The target was the POTRA domain of cell division protein FtsQ from Nitrosospira multiformis: LPLKEVHIRSNSGSGELRHVTREQVSDVVHREVGGNFLTIDLEAARHTFEKLAWVRVASVRRIWPNGLDVVVEEH

The starting binder was a nanobody of 122 residues: QVQLQESGGGLVQPGGSLRLSCSASGSDFSLYSMGWYRQALGKQRELVANIDTYGRTYYIDSVKGRFTISRDNAKNMVYLQMNSLKPEDTAVYFCNAVLRVPGNPPVSFHYWGQGTQVTVSS

The site comprised a target strand from E5 to R9, the loops around it, and a helical face bearing R22, V25, S26, V29 and H30. The nanobody's CDR3 ran alongside the strand, pairing backbone to backbone with target V6 and I8, while its framework reached the loop from S14 to L17. Numbering is sequential along each chain and follows no antibody scheme. All structures and binding effects described here were computed, not measured.

## Design 1: V107T

With V107T in place, predicted binding was weaker than for the starting design, which remained the current lead. In CDR3, V107 had rested against target I8 and V29. Threonine touched V6 and I8 but lost V29, and binder P105 lost its backbone hydrogen bond to target H30. The two side chains are similar in size, so the likely cost was a hydroxyl on a hydrophobic surface.

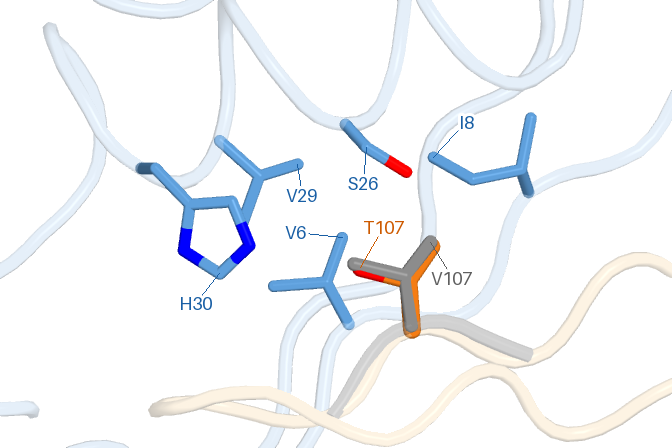
V107T is shown near target V6, I8 and V29, with the old side chain gray, the new one orange and target residues blue. The close-ups each come from a single predicted structure, whose polar contacts are dashed; the description keeps to bonds found in a majority of the models.

## Design 2: F109V and Y111S

After F109V and Y111S, the binder showed a large predicted loss in affinity relative to the current lead. F109 had lain between target I8 on the strand and R22 and V25 on the helix, while Y111 covered target G15 and E16. The variant could not be placed reliably on the target. Removing both aromatic rings probably sacrificed much buried surface, though their shares could not be separated.

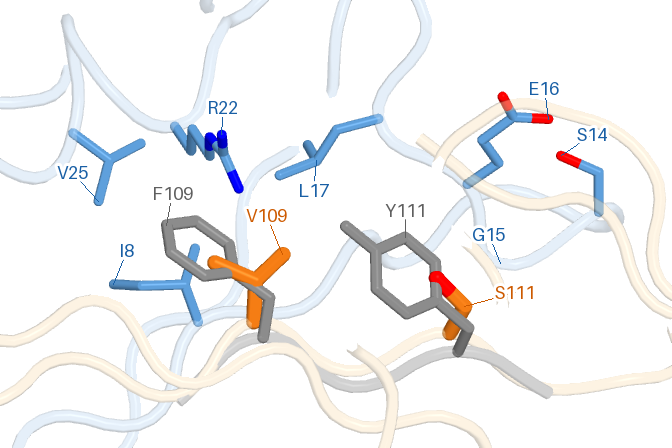
F109V and Y111S are shown with target I8, G15, E16, R22 and V25.

## Design 3: V101I and F109P

In the variant carrying V101I and F109P, the modelled hold on the target was far weaker. V101 had only grazed target S26, whereas F109 had bridged strand and helix. Again no trustworthy binding mode emerged. Proline lacks the reach of phenylalanine and fits poorly within a paired strand, making it the likelier cause, but V101I was not tested alone.

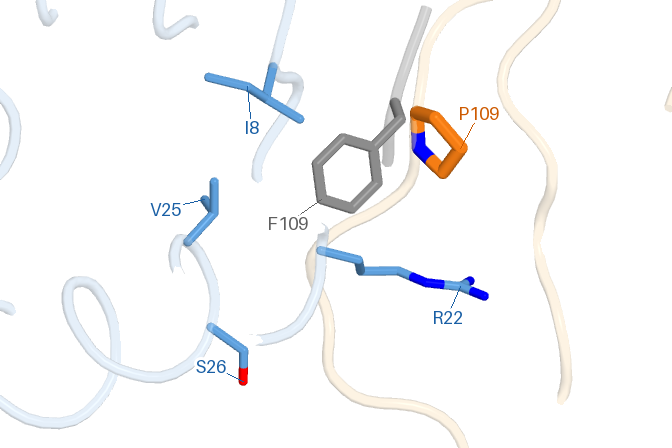
F109P is shown with target I8, R22 and V25.

## Design 4: N104R and S108L

For N104R with S108L, binding was expected to rise, and this design became the current lead. Binder residue 104 only brushed target H30 before and after. S108 had hydrogen-bonded to target E5; leucine instead lay against E5 and H7, keeping the backbone pairing with V6 and I8. Binder Y111 also gained a hydrogen bond to target R22. Covering the carbon-rich parts of E5 and H7 may have outweighed an exposed hydrogen bond, although neither mutation could be credited alone.

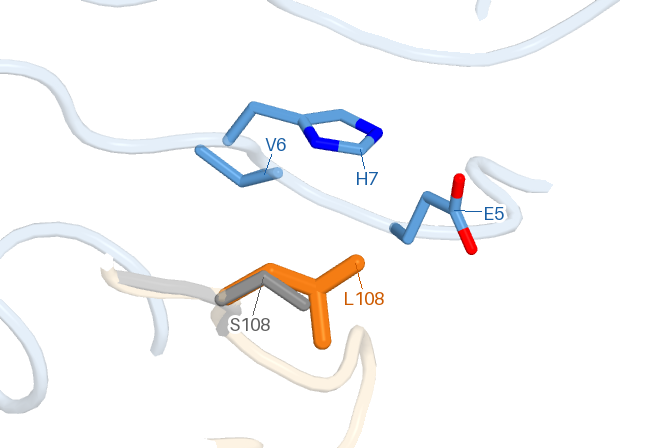
S108L is shown with target E5, V6 and H7.

## Design 5: G103P

G103P appeared to impair predicted binding and was not kept. Glycine had scarcely reached target H30, and proline made fuller contact with it. However, binder P105 lost contact with target E5, and binder Y111 lost its hydrogen bond to target R22. This part of CDR3 may have needed the backbone freedom of glycine more than added contact.

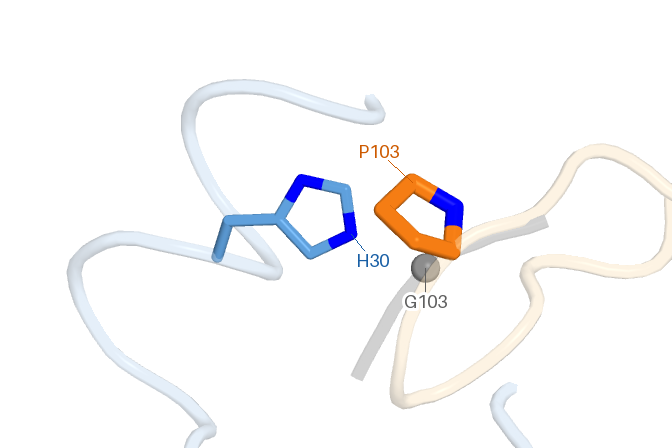
G103P is shown beside target H30.

## Design 6: G103A and F109W

The prediction for G103A with F109W was a loss against the current lead. Alanine met target S26 and H30, and tryptophan kept the contacts of F109 while adding target L17, V20 and T21. Meanwhile, binder Y32 in CDR1 lost its hydrogen bond to target R22, and framework Q1 lost its side-on contact with target E16 and L17. The larger ring may have displaced its neighbours, or the loop may have missed its glycine.

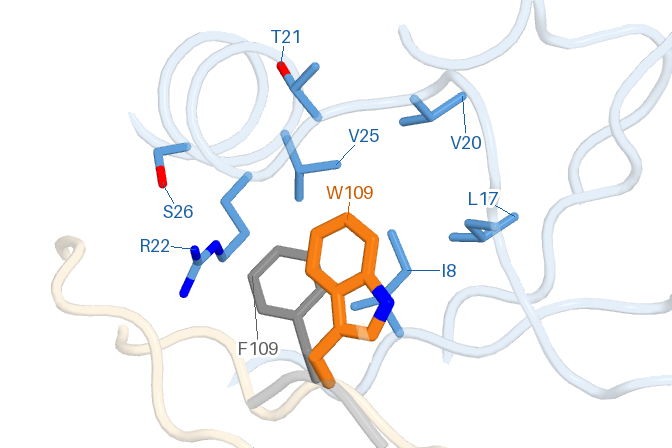
F109W is shown with target I8, L17, V20, T21, R22 and V25.

## Design 7: L108N and Y111E

With L108N and Y111E in place, computed binding was far weaker than for the current lead. Asparagine kept the backbone pairing and hydrogen-bonded to target E5, as the original serine had. Y111 had covered target G15 and bonded to R22, but glutamate only skimmed G15 and E16. Losing both the leucine and the aromatic surface, while bringing a negative charge near target E16, plausibly accounted for the drop.

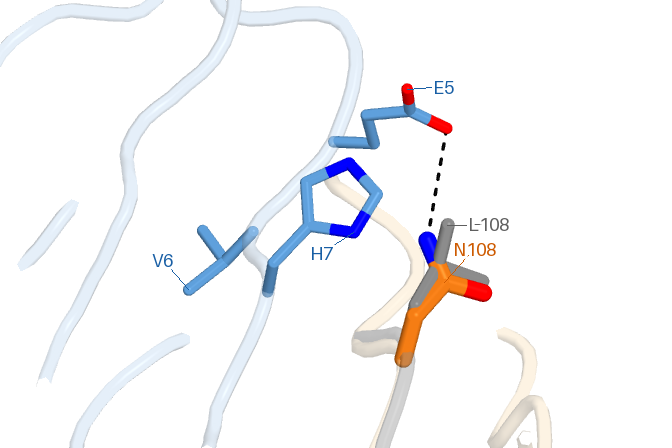
L108N is shown with target E5, V6 and H7.

## Design 8: V101Q and G103H

After V101Q and G103H, predicted affinity fell far below that of the current lead. Both binder residues had been peripheral, V101 near target S26 and G103 near target H30. The variant had no dependable modelled placement. The slight original contacts did not explain so large an effect, which may have arisen from a change in the shape of CDR3.

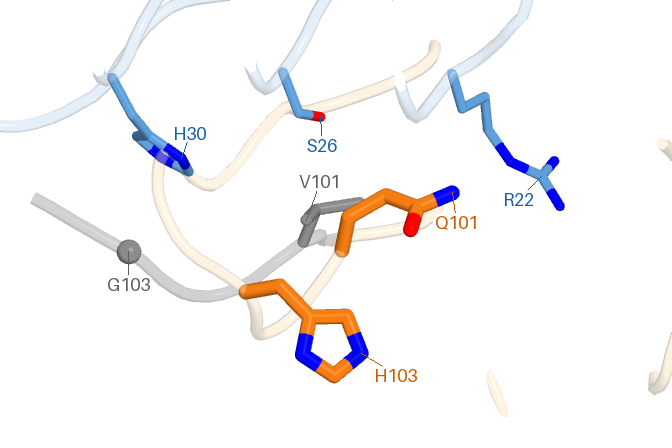
V101Q and G103H are laid onto the earlier design's pose near target R22, S26 and H30.

## Design 9: P105Q

In the P105Q variant, the predicted hold on the target was weaker. P105 had nestled among target L3, E5, V6 and V29, with a backbone hydrogen bond to H30. Glutamine kept the hydrophobic neighbours and bonded to the backbone of target K4, but lost E5 and the H30 bond. Adjacent binder P106 also lost contact with target K4 and E5. A polar amide seemed ill suited to this largely nonpolar recess.

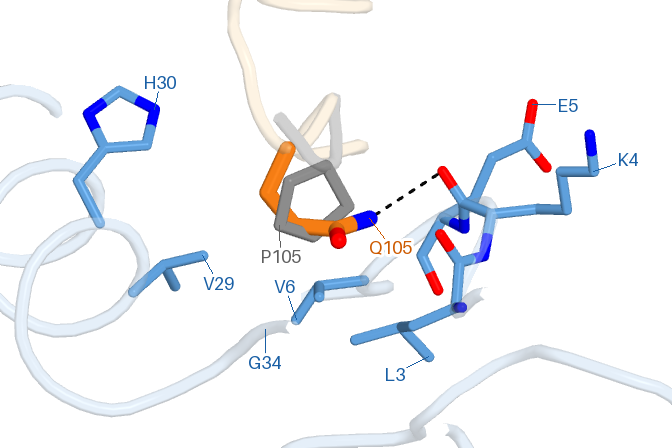
P105Q is shown with target L3, K4, V6, V29 and H30.

## Design 10: G103H

For G103H alone, binding was expected to fall. Histidine made no lasting contact with the target, where glycine had lightly touched H30. Binder P105 and P106 lost contact with target E5 and K4 respectively, again suggesting that the loop sat best with glycine. The loss was milder than in design 8, implying that V101Q had added to the damage there.

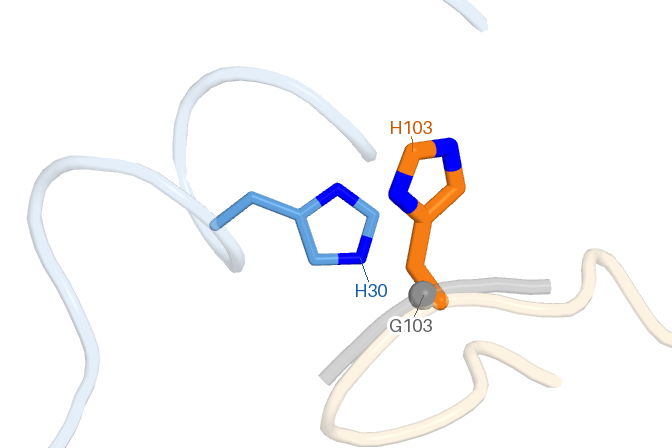
G103H is shown near target H30.

## Design 11: L108D

L108D appeared to impair modelled binding relative to the current lead. Aspartate kept the backbone pairing and the contact with target H7, but set a negative charge close to target E5, which leucine had covered. Binder R100 regained a salt bridge with E5, while binder Y32 lost its bond to target R22. Charge repulsion and the loss of nonpolar cover were the likely costs.

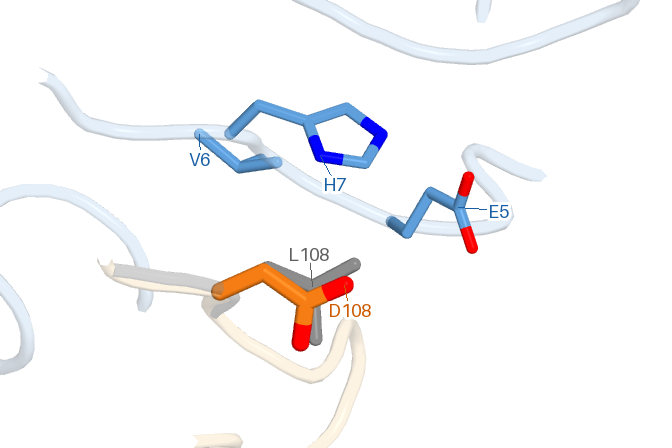
L108D is shown with target E5, V6 and H7.

## Design 12: F109S

The prediction for F109S was a large loss. With serine replacing the ring that had met target I8, R22 and V25, no credible complex was obtained. This single mutation isolated the importance of binder position 109 and suggested that its replacement could have sufficed to explain designs 2 and 3.

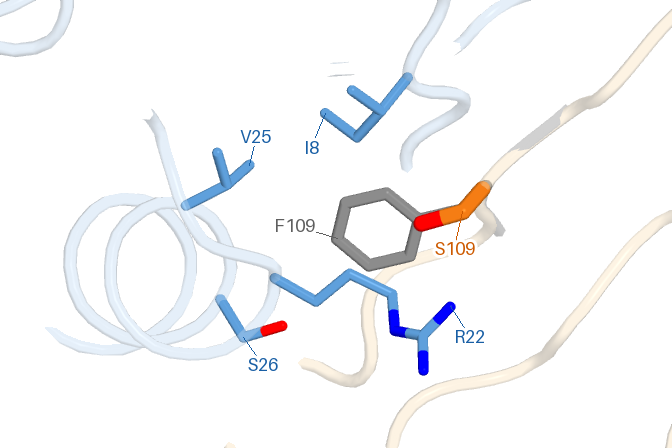
F109S is laid onto the earlier design's pose beside target I8, R22 and V25.

## Design 13: F109L

With F109L in place, predicted binding was weaker than for the current lead. Leucine still reached target I8 and R22 but no longer V25, and binder Q1 shifted from target E16 and L17 toward V20. The loss was smaller than with serine, consistent with a hydrophobic side chain partly filling a space better matched by phenylalanine.

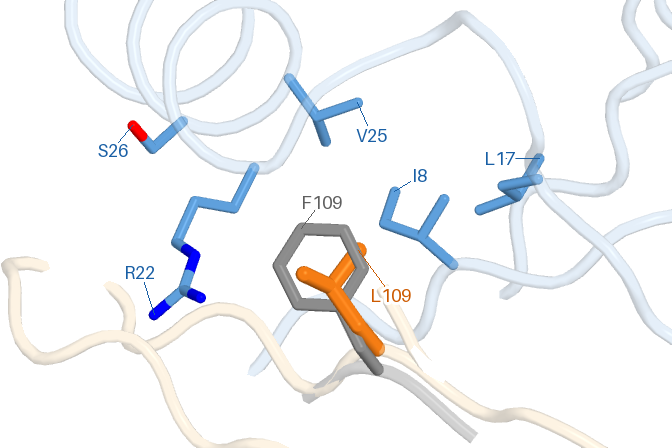
F109L is shown with target I8, R22 and V25.

## Design 14: P106S

After P106S, the binder showed a predicted gain in affinity, and the design became the current lead. Proline had leaned on target K4 and E5 and made a backbone hydrogen bond with V6. Serine gave up those side-chain contacts but bonded backbone to backbone with both K4 and V6. Unlike proline, serine has a backbone NH to donate, which probably let the strand pairing extend.

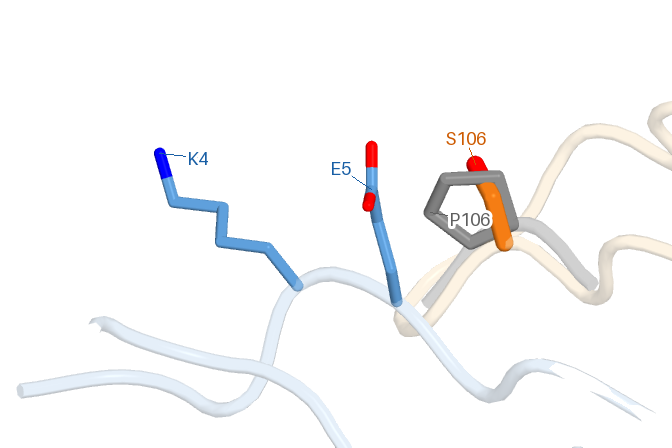
P106S is shown with target K4 and E5.

## Design 15: P105I and V107I

In the variant carrying P105I and V107I, the modelled hold on the target was about the same, and the current lead was retained. I105 reproduced the contacts of proline, including the backbone bond to target H30. At binder position 107, contact moved from target I8, V29 and H30 to V25, S26 and V29. Binder Y32 and Y111 lost their bonds to target R22, while binder R104 gained one to the H30 backbone. Both positions seemed to tolerate another hydrophobic residue, although opposing effects could have cancelled.

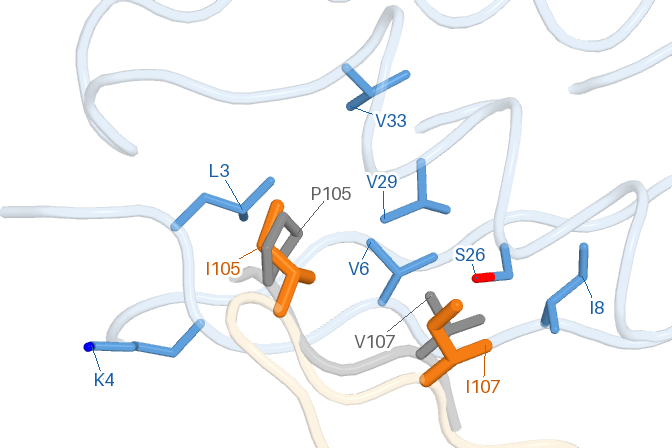
P105I and V107I are shown with target L3, V6, I8, S26 and V29.

## Design 16: L99W and S106T

For L99W with S106T, binding was expected to rise, and both mutations were kept. Tryptophan lay against target R22 as leucine had, and threonine preserved the backbone bonds with target K4 and V6. Binder V101 and V107 gained contact with target S26. An indole can stack against arginine, and threonine favors strand conformations, but the contacts did not reveal which mutation mattered.

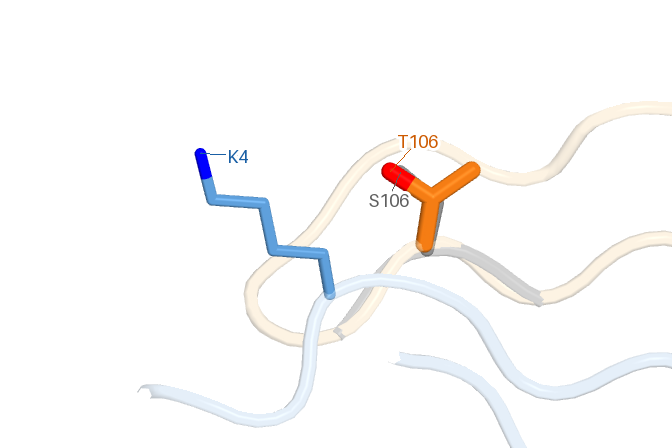
S106T is shown beside target K4.

## The final design

Design 16 was the best overall, with far stronger predicted binding than the start and a confidently modelled interface. Relative to the starting nanobody, it carried L99W, N104R, P106T and S108L.

Its sequence was: QVQLQESGGGLVQPGGSLRLSCSASGSDFSLYSMGWYRQALGKQRELVANIDTYGRTYYIDSVKGRFTISRDNAKNMVYLQMNSLKPEDTAVYFCNAVWRVPGRPTVLFHYWGQGTQVTVSS

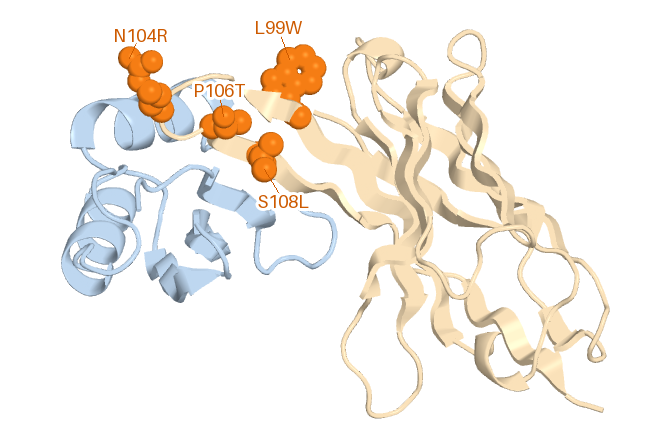
The whole final complex is shown with the target pale blue, the binder pale orange and side chains that differ from the start as orange spheres.

## What the predictions favored

The predictions favored a CDR3 that paired with the target backbone at K4, V6 and I8 through binder positions 106, 108 and 110, while presenting hydrophobic side chains toward the helix. Position 106 did better with serine or threonine, which offer a backbone NH, than with proline. Phenylalanine was preferred at 109, between target I8, R22 and V25, and nonpolar residues at 105 and 107, around target V29. Leucine at 108, over target E5 and H7, and tryptophan at 99, against target R22, belonged to the best design, though each arrived with another mutation. That design also kept Y111 beside target G15, E16 and R22.

The predictions disfavored shrinking F109, placing polar side chains at binder 105 or 107, bringing an acid near target E5, and replacing binder G103. Additional contacts alone did not ensure better predicted binding.